A tyrosine stands on one of the target's strands, offering a binder both an aromatic ring to lean on and a hydroxyl for hydrogen bonding. It shares its site with several leucines and acidic side chains. The target is a ribbon-helix-helix domain protein, the antitoxin component of a toxin-antitoxin system, and the binder is a nanobody.

Target sequence: MSDHDSTLDYDENDLIDSPLSQILQEDNEQIEVLIYRLPDSDWTLEVVNQNGTSTVWDETFPSDQEALSVALDGIKAAGGIQAFSELSDLEAKNNIFPESLTRH

Starting nanobody: EVQLVESGGGLVKPGGSLRLSCAASGFTLSFYSLAWFRQAPGKEREFVSAIHLRGRIRYADSVKGRFTISRDNAKNSLYLQMNSLRAEDTAVYYCAARLIFRSGSGYDYWGQGTLVTVSS

Co-folded model of the target and the binder:
């Protein structure tokens, strides 16, 4: 369970970045894996693709190694960096455009 | 009321510079990742630059070395310094904000855009 309700009680200087945060590249395609936490929480996993679309996993992870593993598995399951990025962009477009205000 | 409002767009000659601003109201930018996107006529919206909390910065390849993103949390604002402008930079520029811990994809807030026209 992530501690979303208490993020406003922290200063941004309290954010702890994992040294496992990194850019993954495949040919001309890349994404950035961001792994971070607050001092009293588990690790949050975020991926930002080449088009600037940010995706954050609903779950948190007890270790940054597990978070990285989940990111790598997700990219592989999608069929690579480009395929993962395309799915992320499609989800973001469906959630942002005004004609659909009901989100799930 | 929550808003992002862009400003600083205009008409500029190739090789010129502009500085875009994006002011947030109704919320503070603490714990938000911030980005600029642009949309040229007849094209899909494309990524320009992003600044993650704690200063991680990304640029689209087409703007690297020419554009600089920055944020000022005290002024609740995001900026884009655009130098060496080219005709292909002509677009409506949008700022966007995303709470860094929120699960899901995409950005939470978007501005209405500011038009940049690069023409001789």
């Amino acid at each position: 369970m992530s501690d979303h309700d208490s993020t406003l009680d922290y200063d941004e200087n309290d954010l702890i970045d994992s040294p496992l945060s990194q850019i993954l590249q495949e040919d001309n395609e890349q994404i950035e894996v961001l792994i971070y936490r607050l001092p009293d929480s588990d690790w949050t996993l975020e991926v930002v693709n080449q088009n600037g679309t940010s995706t954050v996993w609903d779950e948190t992870f007890p270790s940054d190694q597990e978070a990285l593993s989940v990111a790598l598995d997700g990219i592989k399951a999608a069929g690579g960096i480009q395929a993962f990025s395309e799915l992320s962009d499609l989800e973001a477009k469906n959630n942002i455009f005004p004609e659909s205000l009901t989100r799930h | 009321e929550v808003q992002l409002v862009e400003s600083g767009g205009g008409l500029v000659k190739p090789g010129g510079s502009l500085r875009l601003s994006c002011a947030a109201s109704g919320f503070t930018l603490s714990f938000y990742s911030l980005a600029w996107f642009r949309q040229a006529p007849g094209k899909e919206r494309e990524f320009v630059s992003a600044i993650h909390l704690r200063g991680r910065i990304r640029y689209a390849d087409s703007v690297k070395g020419r554009f600089t993103i920055s944020r000022d949390n005290a002024k609740n604002s995001l900026y884009l310094q655009m130098n060496s402008l080219r005709a292909e930079d002509t677009a409506v520029y949008y700022c966007a904000a995303r709470l860094i811990f929120r699960s899901g994809s995409g950005y939470d807030y978007w501005g209405q855009g500011t038009l940049v026209t690069v023409s001789s």

All structures and binding outcomes described here were computed, and none was measured. Residues are numbered sequentially along each chain, without an antibody numbering scheme.

In the starting model, the nanobody's CDR3 loop lay against target Tyr36 and ran along the target strand containing Ser54 and Val56. CDR1 and CDR2 met the region around target Glu12. Each variant was built from and compared with the template, meaning the best design up to that point.

## Variant 1: L53G

L53G, in CDR2, was a predicted loss. The binder's Leu53 had rested against target Glu12 and Leu15, and with glycine there the nanobody could not be placed reliably. Removing the side chain probably gave up useful contact and loosened the loop.

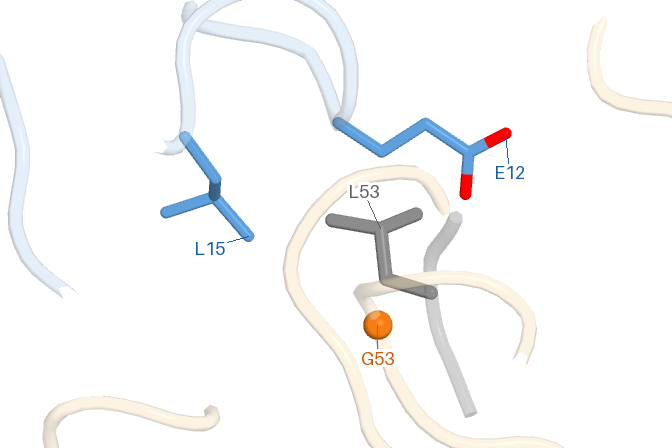
L53G is shown with the old side chain in gray, the new residue in orange, and target Glu12 and Leu15 in blue. Here and below, any dashes link polar atoms that lie close in one sampled model; only those that persist from model to model count as bonds in the text.

## Variant 2: F101M

The CDR3 edit F101M was predicted to be harmful. The binder's Phe101 had nestled among target Thr7, Leu15, Tyr36, Leu38 and Thr44, whereas the methionine variant found no convincing binding position. Methionine is also hydrophobic, but its flexible chain may have been a poor substitute for a flat, rigid ring.

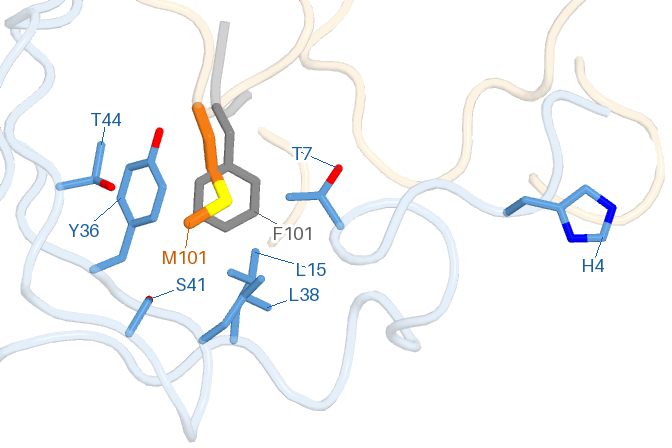
F101M is shown among target Thr7, Leu15, Tyr36, Leu38 and Thr44.

## Variant 3: G104R+G106Y

Replacing two CDR3 glycines with G104R+G106Y brought a predicted loss. Binder Gly104 and Gly106 had made backbone-to-backbone hydrogen bonds with target Val56 and Ser54, respectively, and the variant's placement was uncertain. Bulky side chains may have kept the backbones apart, though neither edit could be blamed individually here.

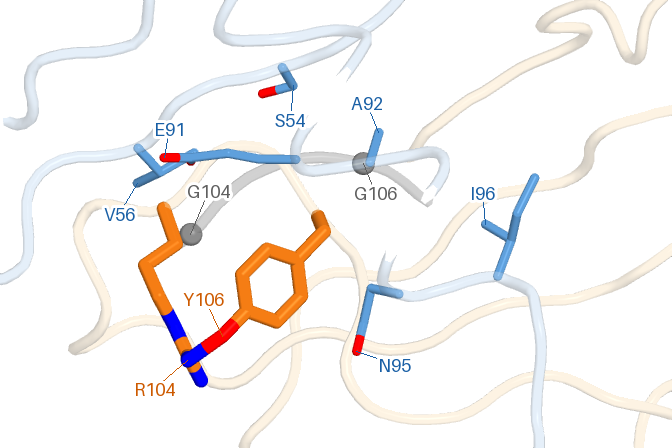
G104R+G106Y appears with target Ser54, Val56, Glu91, Ala92, Asn95 and Ile96.

## Variant 4: L53F+R102Y

L53F+R102Y, which put rings into CDR2 and CDR3, was predicted to be harmful. Binder Leu53 had contacted target Glu12 and Leu15, while binder Arg102 only grazed target Val56. No dependable complex emerged. Phenylalanine may have crowded the leucine's space, but the tyrosine could also have been responsible.

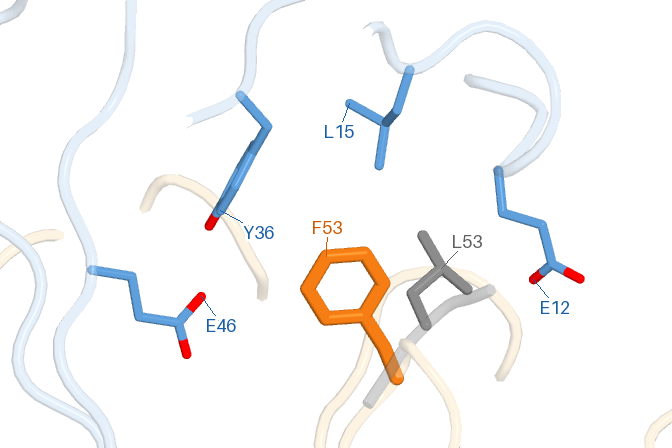
The L53F edit is shown beside target Glu12, Leu15, Tyr36 and Glu46.

## Variant 5: R102N

R102N, in CDR3, was predicted to be harmless, ranking about level with the template, and was not carried forward. Asparagine brushed target Val56 as lightly as arginine had, and binder Arg54 picked up contact with target Tyr36. The positive charge at position 102 seemed dispensable.

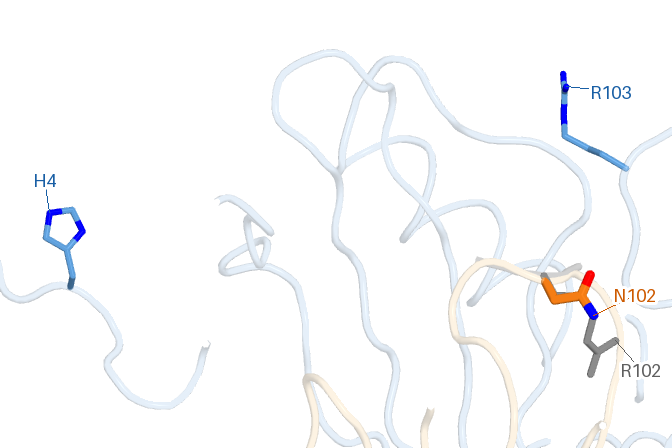
R102N is shown with target His4 and Arg103.

## Variant 6: I100W+G104Y

A predicted loss followed the CDR3 pair I100W+G104Y. Binder Ile100 had pressed against target Leu15 and Tyr36, with its backbone hydrogen-bonded to that tyrosine, and binder Gly104 had paired with the backbone of target Val56. The variant had no trustworthy pose, and either large ring could have obstructed the fit.

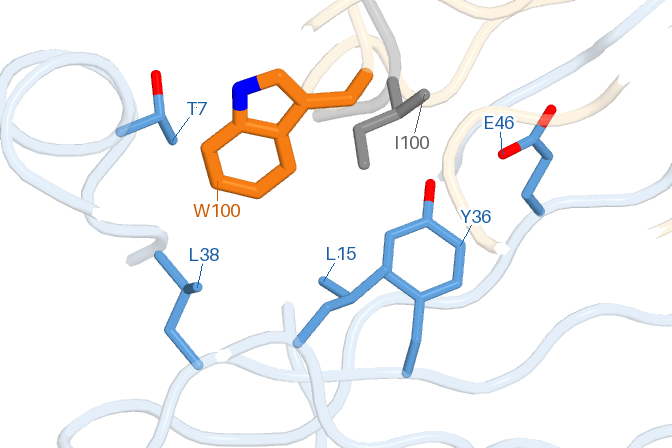
I100W is laid onto the earlier design's pose, with target Leu15, Tyr36, Leu38 and Glu46.

## Variant 7: I100F+S105Y

I100F+S105Y, also within CDR3, was predicted to be harmful. Besides replacing the isoleucine next to target Tyr36, it removed binder Ser105, which had hydrogen-bonded to target Thr55 and Glu91 and sat against target Ala92. The modelled complex became unreliable, perhaps through crowding at one or both positions.

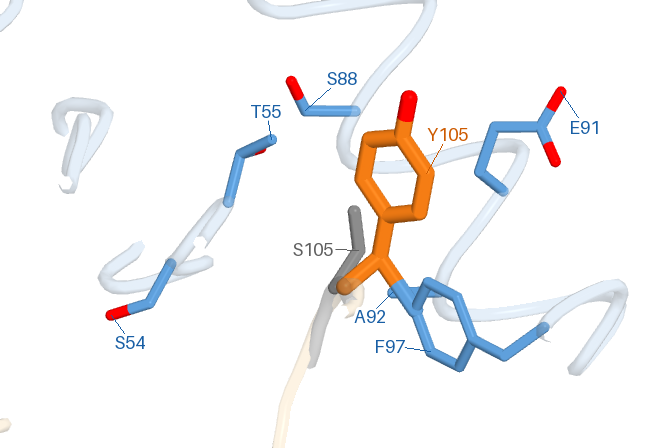
S105Y appears among target Thr55, Ser88, Glu91, Ala92 and Phe97.

## Variant 8: I100Y

On its own, the CDR3 edit I100Y gave a predicted loss. Isoleucine had fitted against target Leu15 and Tyr36, but tyrosine left the nanobody without a clear binding position. This suggested that a large ring with a polar tip suited that hydrophobic spot poorly.

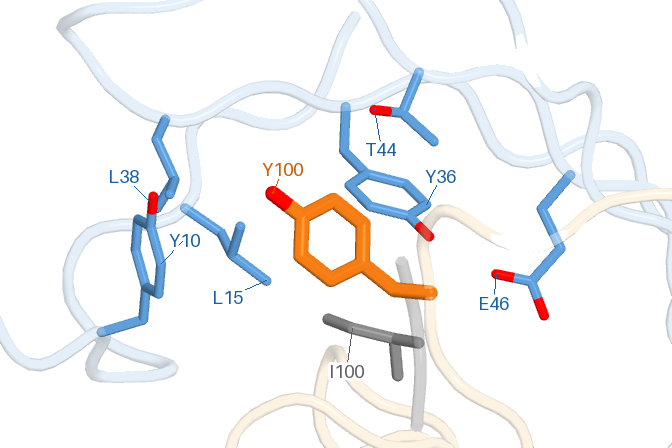
I100Y is shown with target Tyr10, Leu15, Tyr36, Leu38 and Glu46.

## Variant 9: I100A

Shrinking the same residue with I100A was predicted to be harmful. No reliable pose remained, and alanine's methyl group was probably too short to reach target Leu15 and Tyr36 as isoleucine had. Together with I100Y, this pointed to a need for a hydrophobic side chain of intermediate size.

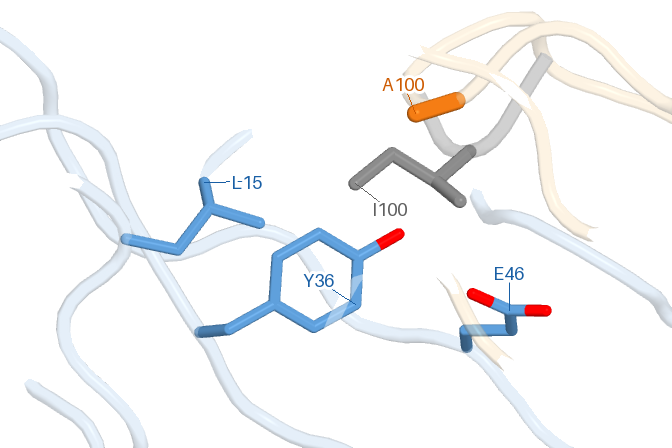
I100A is shown beside target Leu15, Tyr36 and Glu46.

## Variant 10: L53V

The CDR2 edit L53V was a predicted gain and entered the template. Valine kept leucine's contact with target Glu12 but let go of target Leu15, while binder Phe101 lost touch with target Thr44. These losses did not explain the improvement, although a shorter, branched side chain may have sat more comfortably in the loop.

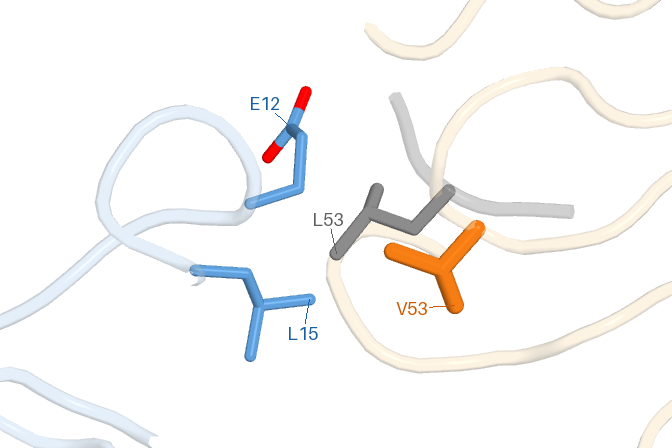
L53V appears next to target Glu12 and Leu15.

## Variant 11: F101L

F101L, in CDR3, produced a large predicted loss. In the new template, the phenylalanine had lain against target Thr7, Leu15 and Leu38, and with leucine the nanobody could not be positioned with confidence. Since methionine had also fared badly, the ring's shape seemed to matter beyond its hydrophobicity.

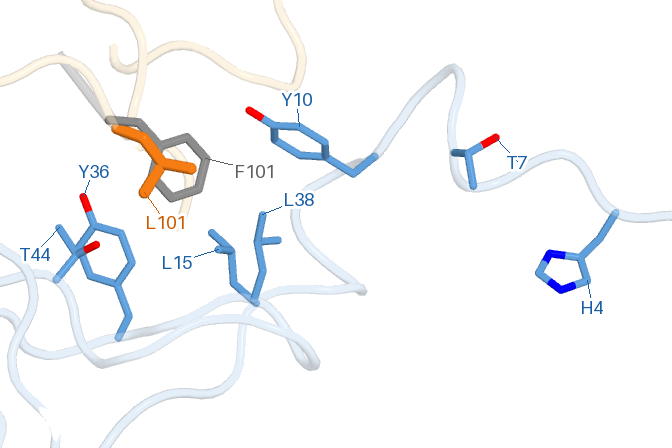
F101L is shown among target Thr7, Leu15, Tyr36, Leu38 and Thr44.

## Variant 12: R102F

R102F, at the neighboring CDR3 position, was predicted to be harmful. Arginine had skimmed target Val56 and Asn95, and phenylalanine skimmed only the valine. Binder His52 and Val53 gained contacts with target Tyr36 and Leu15, respectively, so the contacts offered no clear explanation. A hydrophobic ring may have been unwelcome where there was little to bury it.

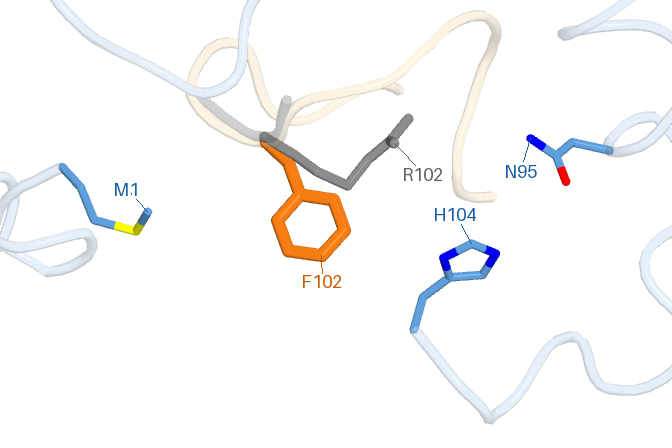
R102F is shown with target Met1, Asn95 and His104.

## Variant 13: R58F+Y107E

R58F+Y107E, spanning CDR2 and CDR3, was predicted to be very harmful. Binder Arg58 had hydrogen-bonded to target Gln30 and the backbone of target Asn49 while leaning on target Gln50. Binder Tyr107 had bonded to the backbone of target Gly52. Both edits removed side-chain hydrogen-bond donors, a plausible reason why no credible pose remained, but their effects could not be separated.

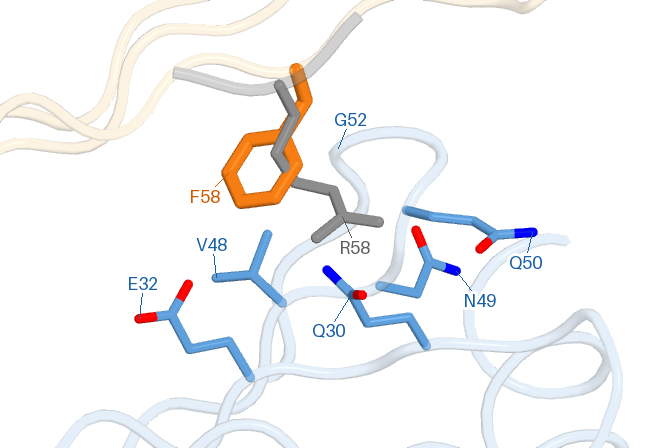
R58F appears with target Gln30, Glu32, Val48, Asn49 and Gln50.

## Variant 14: R54T

R54T, in CDR2, brought a large predicted gain and joined L53V in the template. Arginine had formed a salt bridge with target Asp17, touched target Leu15 and hydrogen-bonded to the backbone of target Glu12. Threonine instead settled against target Tyr36.

Elsewhere, binder Phe37, His52 and Val53 gained contacts with target Gly52, Tyr36 and Leu15, respectively. Binder Phe31 drew away from target Glu12 and Leu38, and binder Ile100 lost its backbone bond to target Tyr36. The compact threonine may have let CDR2 seat better around the tyrosine, outweighing the lost salt bridge.

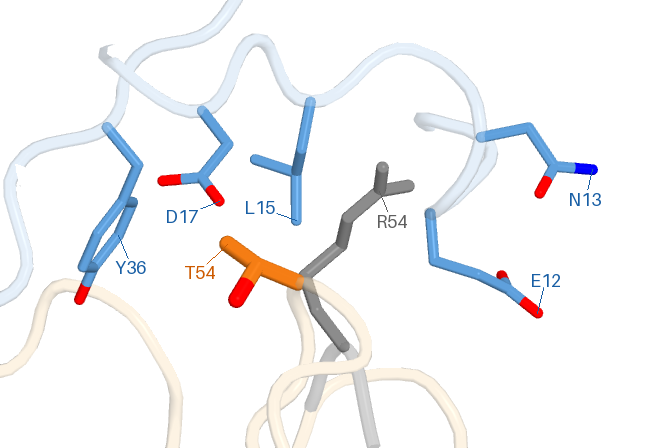
R54T is shown with target Glu12, Asn13, Leu15, Asp17 and Tyr36.

## Variant 15: G104L

The CDR3 edit G104L was a large predicted loss. Glycine had bonded backbone to backbone with target Val56, and the leucine variant had no well-defined placement. This isolated a position previously changed only in pairs. Glycine probably allowed a close approach or backbone shape that bulky residues could not match.

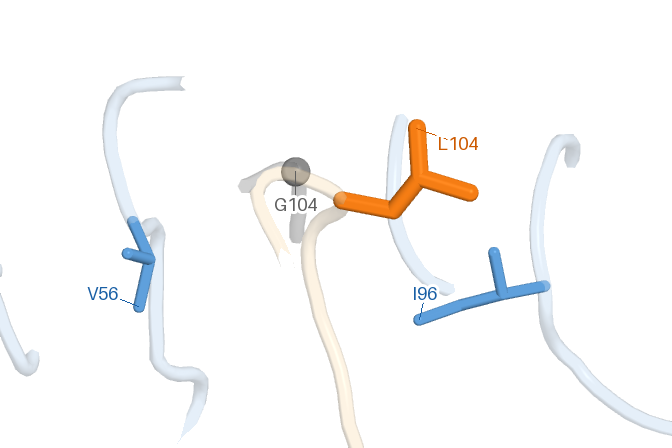
G104L is shown beside target Val56 and Ile96.

## Variant 16: S105P

S105P, one step along CDR3, was predicted to be harmful. Proline stayed against target Glu91 and Ala92 but lacked serine's hydrogen bonds to target Thr55 and Glu91. Proline has neither a hydroxyl nor a backbone NH to donate, and a new bond from binder Arg58 to target Gln30 apparently did not compensate.

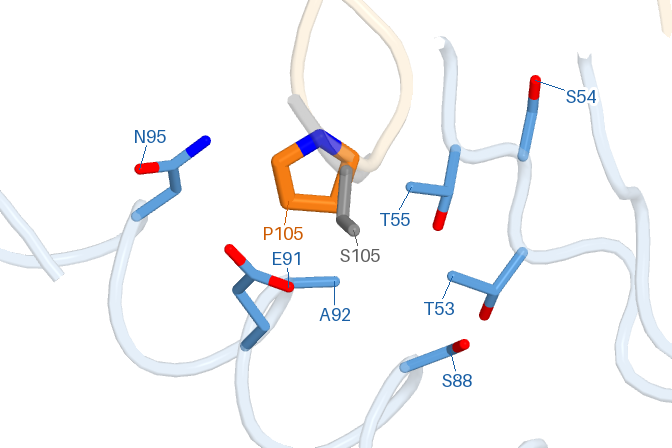
S105P appears among target Thr55, Ser88, Glu91, Ala92 and Asn95.

## Variant 17: R98L

A predicted loss came with R98L, near the start of CDR3. Arginine had hydrogen-bonded to target Ser54 and lain against target Val56, whereas leucine scarcely reached target Glu46 and Ser54. Binder Arg56 also traded contact with target Leu34 for a salt bridge to target Glu32. Position 98 seemed to benefit from arginine's length and polar tip.

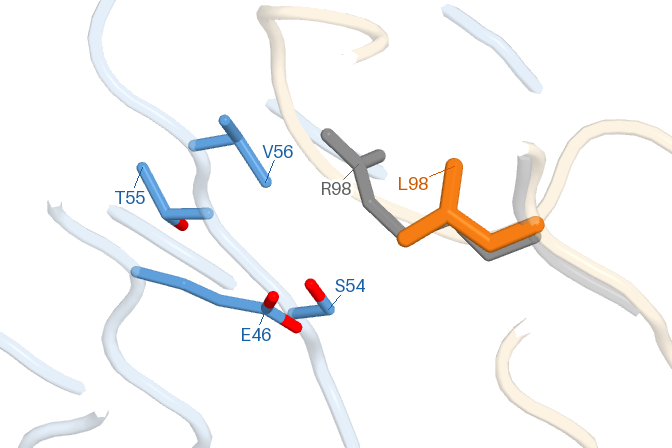
R98L is shown with target Glu46, Ser54, Thr55 and Val56.

## Variant 18: V53N+L99N

V53N+L99N, in CDR2 and CDR3, was predicted to be helpful, and both edits were kept. Binder Val53 had touched target Leu15, while its replacement rested against target Glu12 and hydrogen-bonded to it. Neither residue at binder position 99 made lasting contact with the target.

Binder Phe31 regained target Leu38, binder Ile100 recovered its backbone bond to target Tyr36, and binder Trp110 met target Phe97. An amide is a natural partner for glutamate, but L99N may have contributed through loop shape, so the credit belonged to the pair.

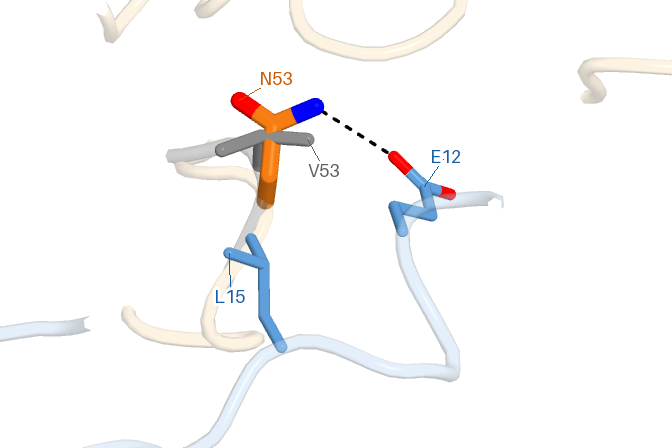
V53N is shown next to target Glu12 and Leu15.

## What this target wants

The best design overall was variant 18, which differed from the start by L53N+R54T+L99N. It represented a large predicted gain over the starting nanobody, with a confidently modelled interface.

Final nanobody: EVQLVESGGGLVKPGGSLRLSCAASGFTLSFYSLAWFRQAPGKEREFVSAIHNTGRIRYADSVKGRFTISRDNAKNSLYLQMNSLRAEDTAVYYCAARNIFRSGSGYDYWGQGTLVTVSS

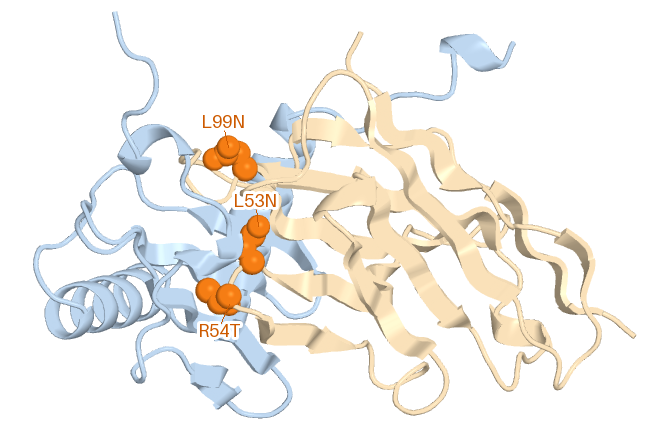
The whole final complex is shown with the target in pale blue, the binder in pale orange, and side chains that differ from the start as orange spheres.

The predictions favored a CDR3 that covered the hydrophobic patch of target Leu15, Tyr36 and Leu38, using a medium-sized isoleucine at binder position 100 and a phenylalanine ring at 101. Along the target strand, they favored binder Gly104 for backbone pairing, with binder Arg98 and Ser105 supplying hydrogen bonds. Binder Gly106, Arg58 and Tyr107 also looked worth keeping, although they were changed only in paired edits.

In CDR2, the predictions preferred compact side chains: threonine at 54 against target Tyr36, and valine or, alongside L99N, asparagine at 53 near target Glu12. They argued against glycine at binder position 53, alanine or a large ring at 100, methionine or leucine at 101, phenylalanine at 102, bulk at 104 and proline at 105. Even on this acidic surface, a well-fitting neutral side chain could be predicted to serve better than a salt-bridging arginine.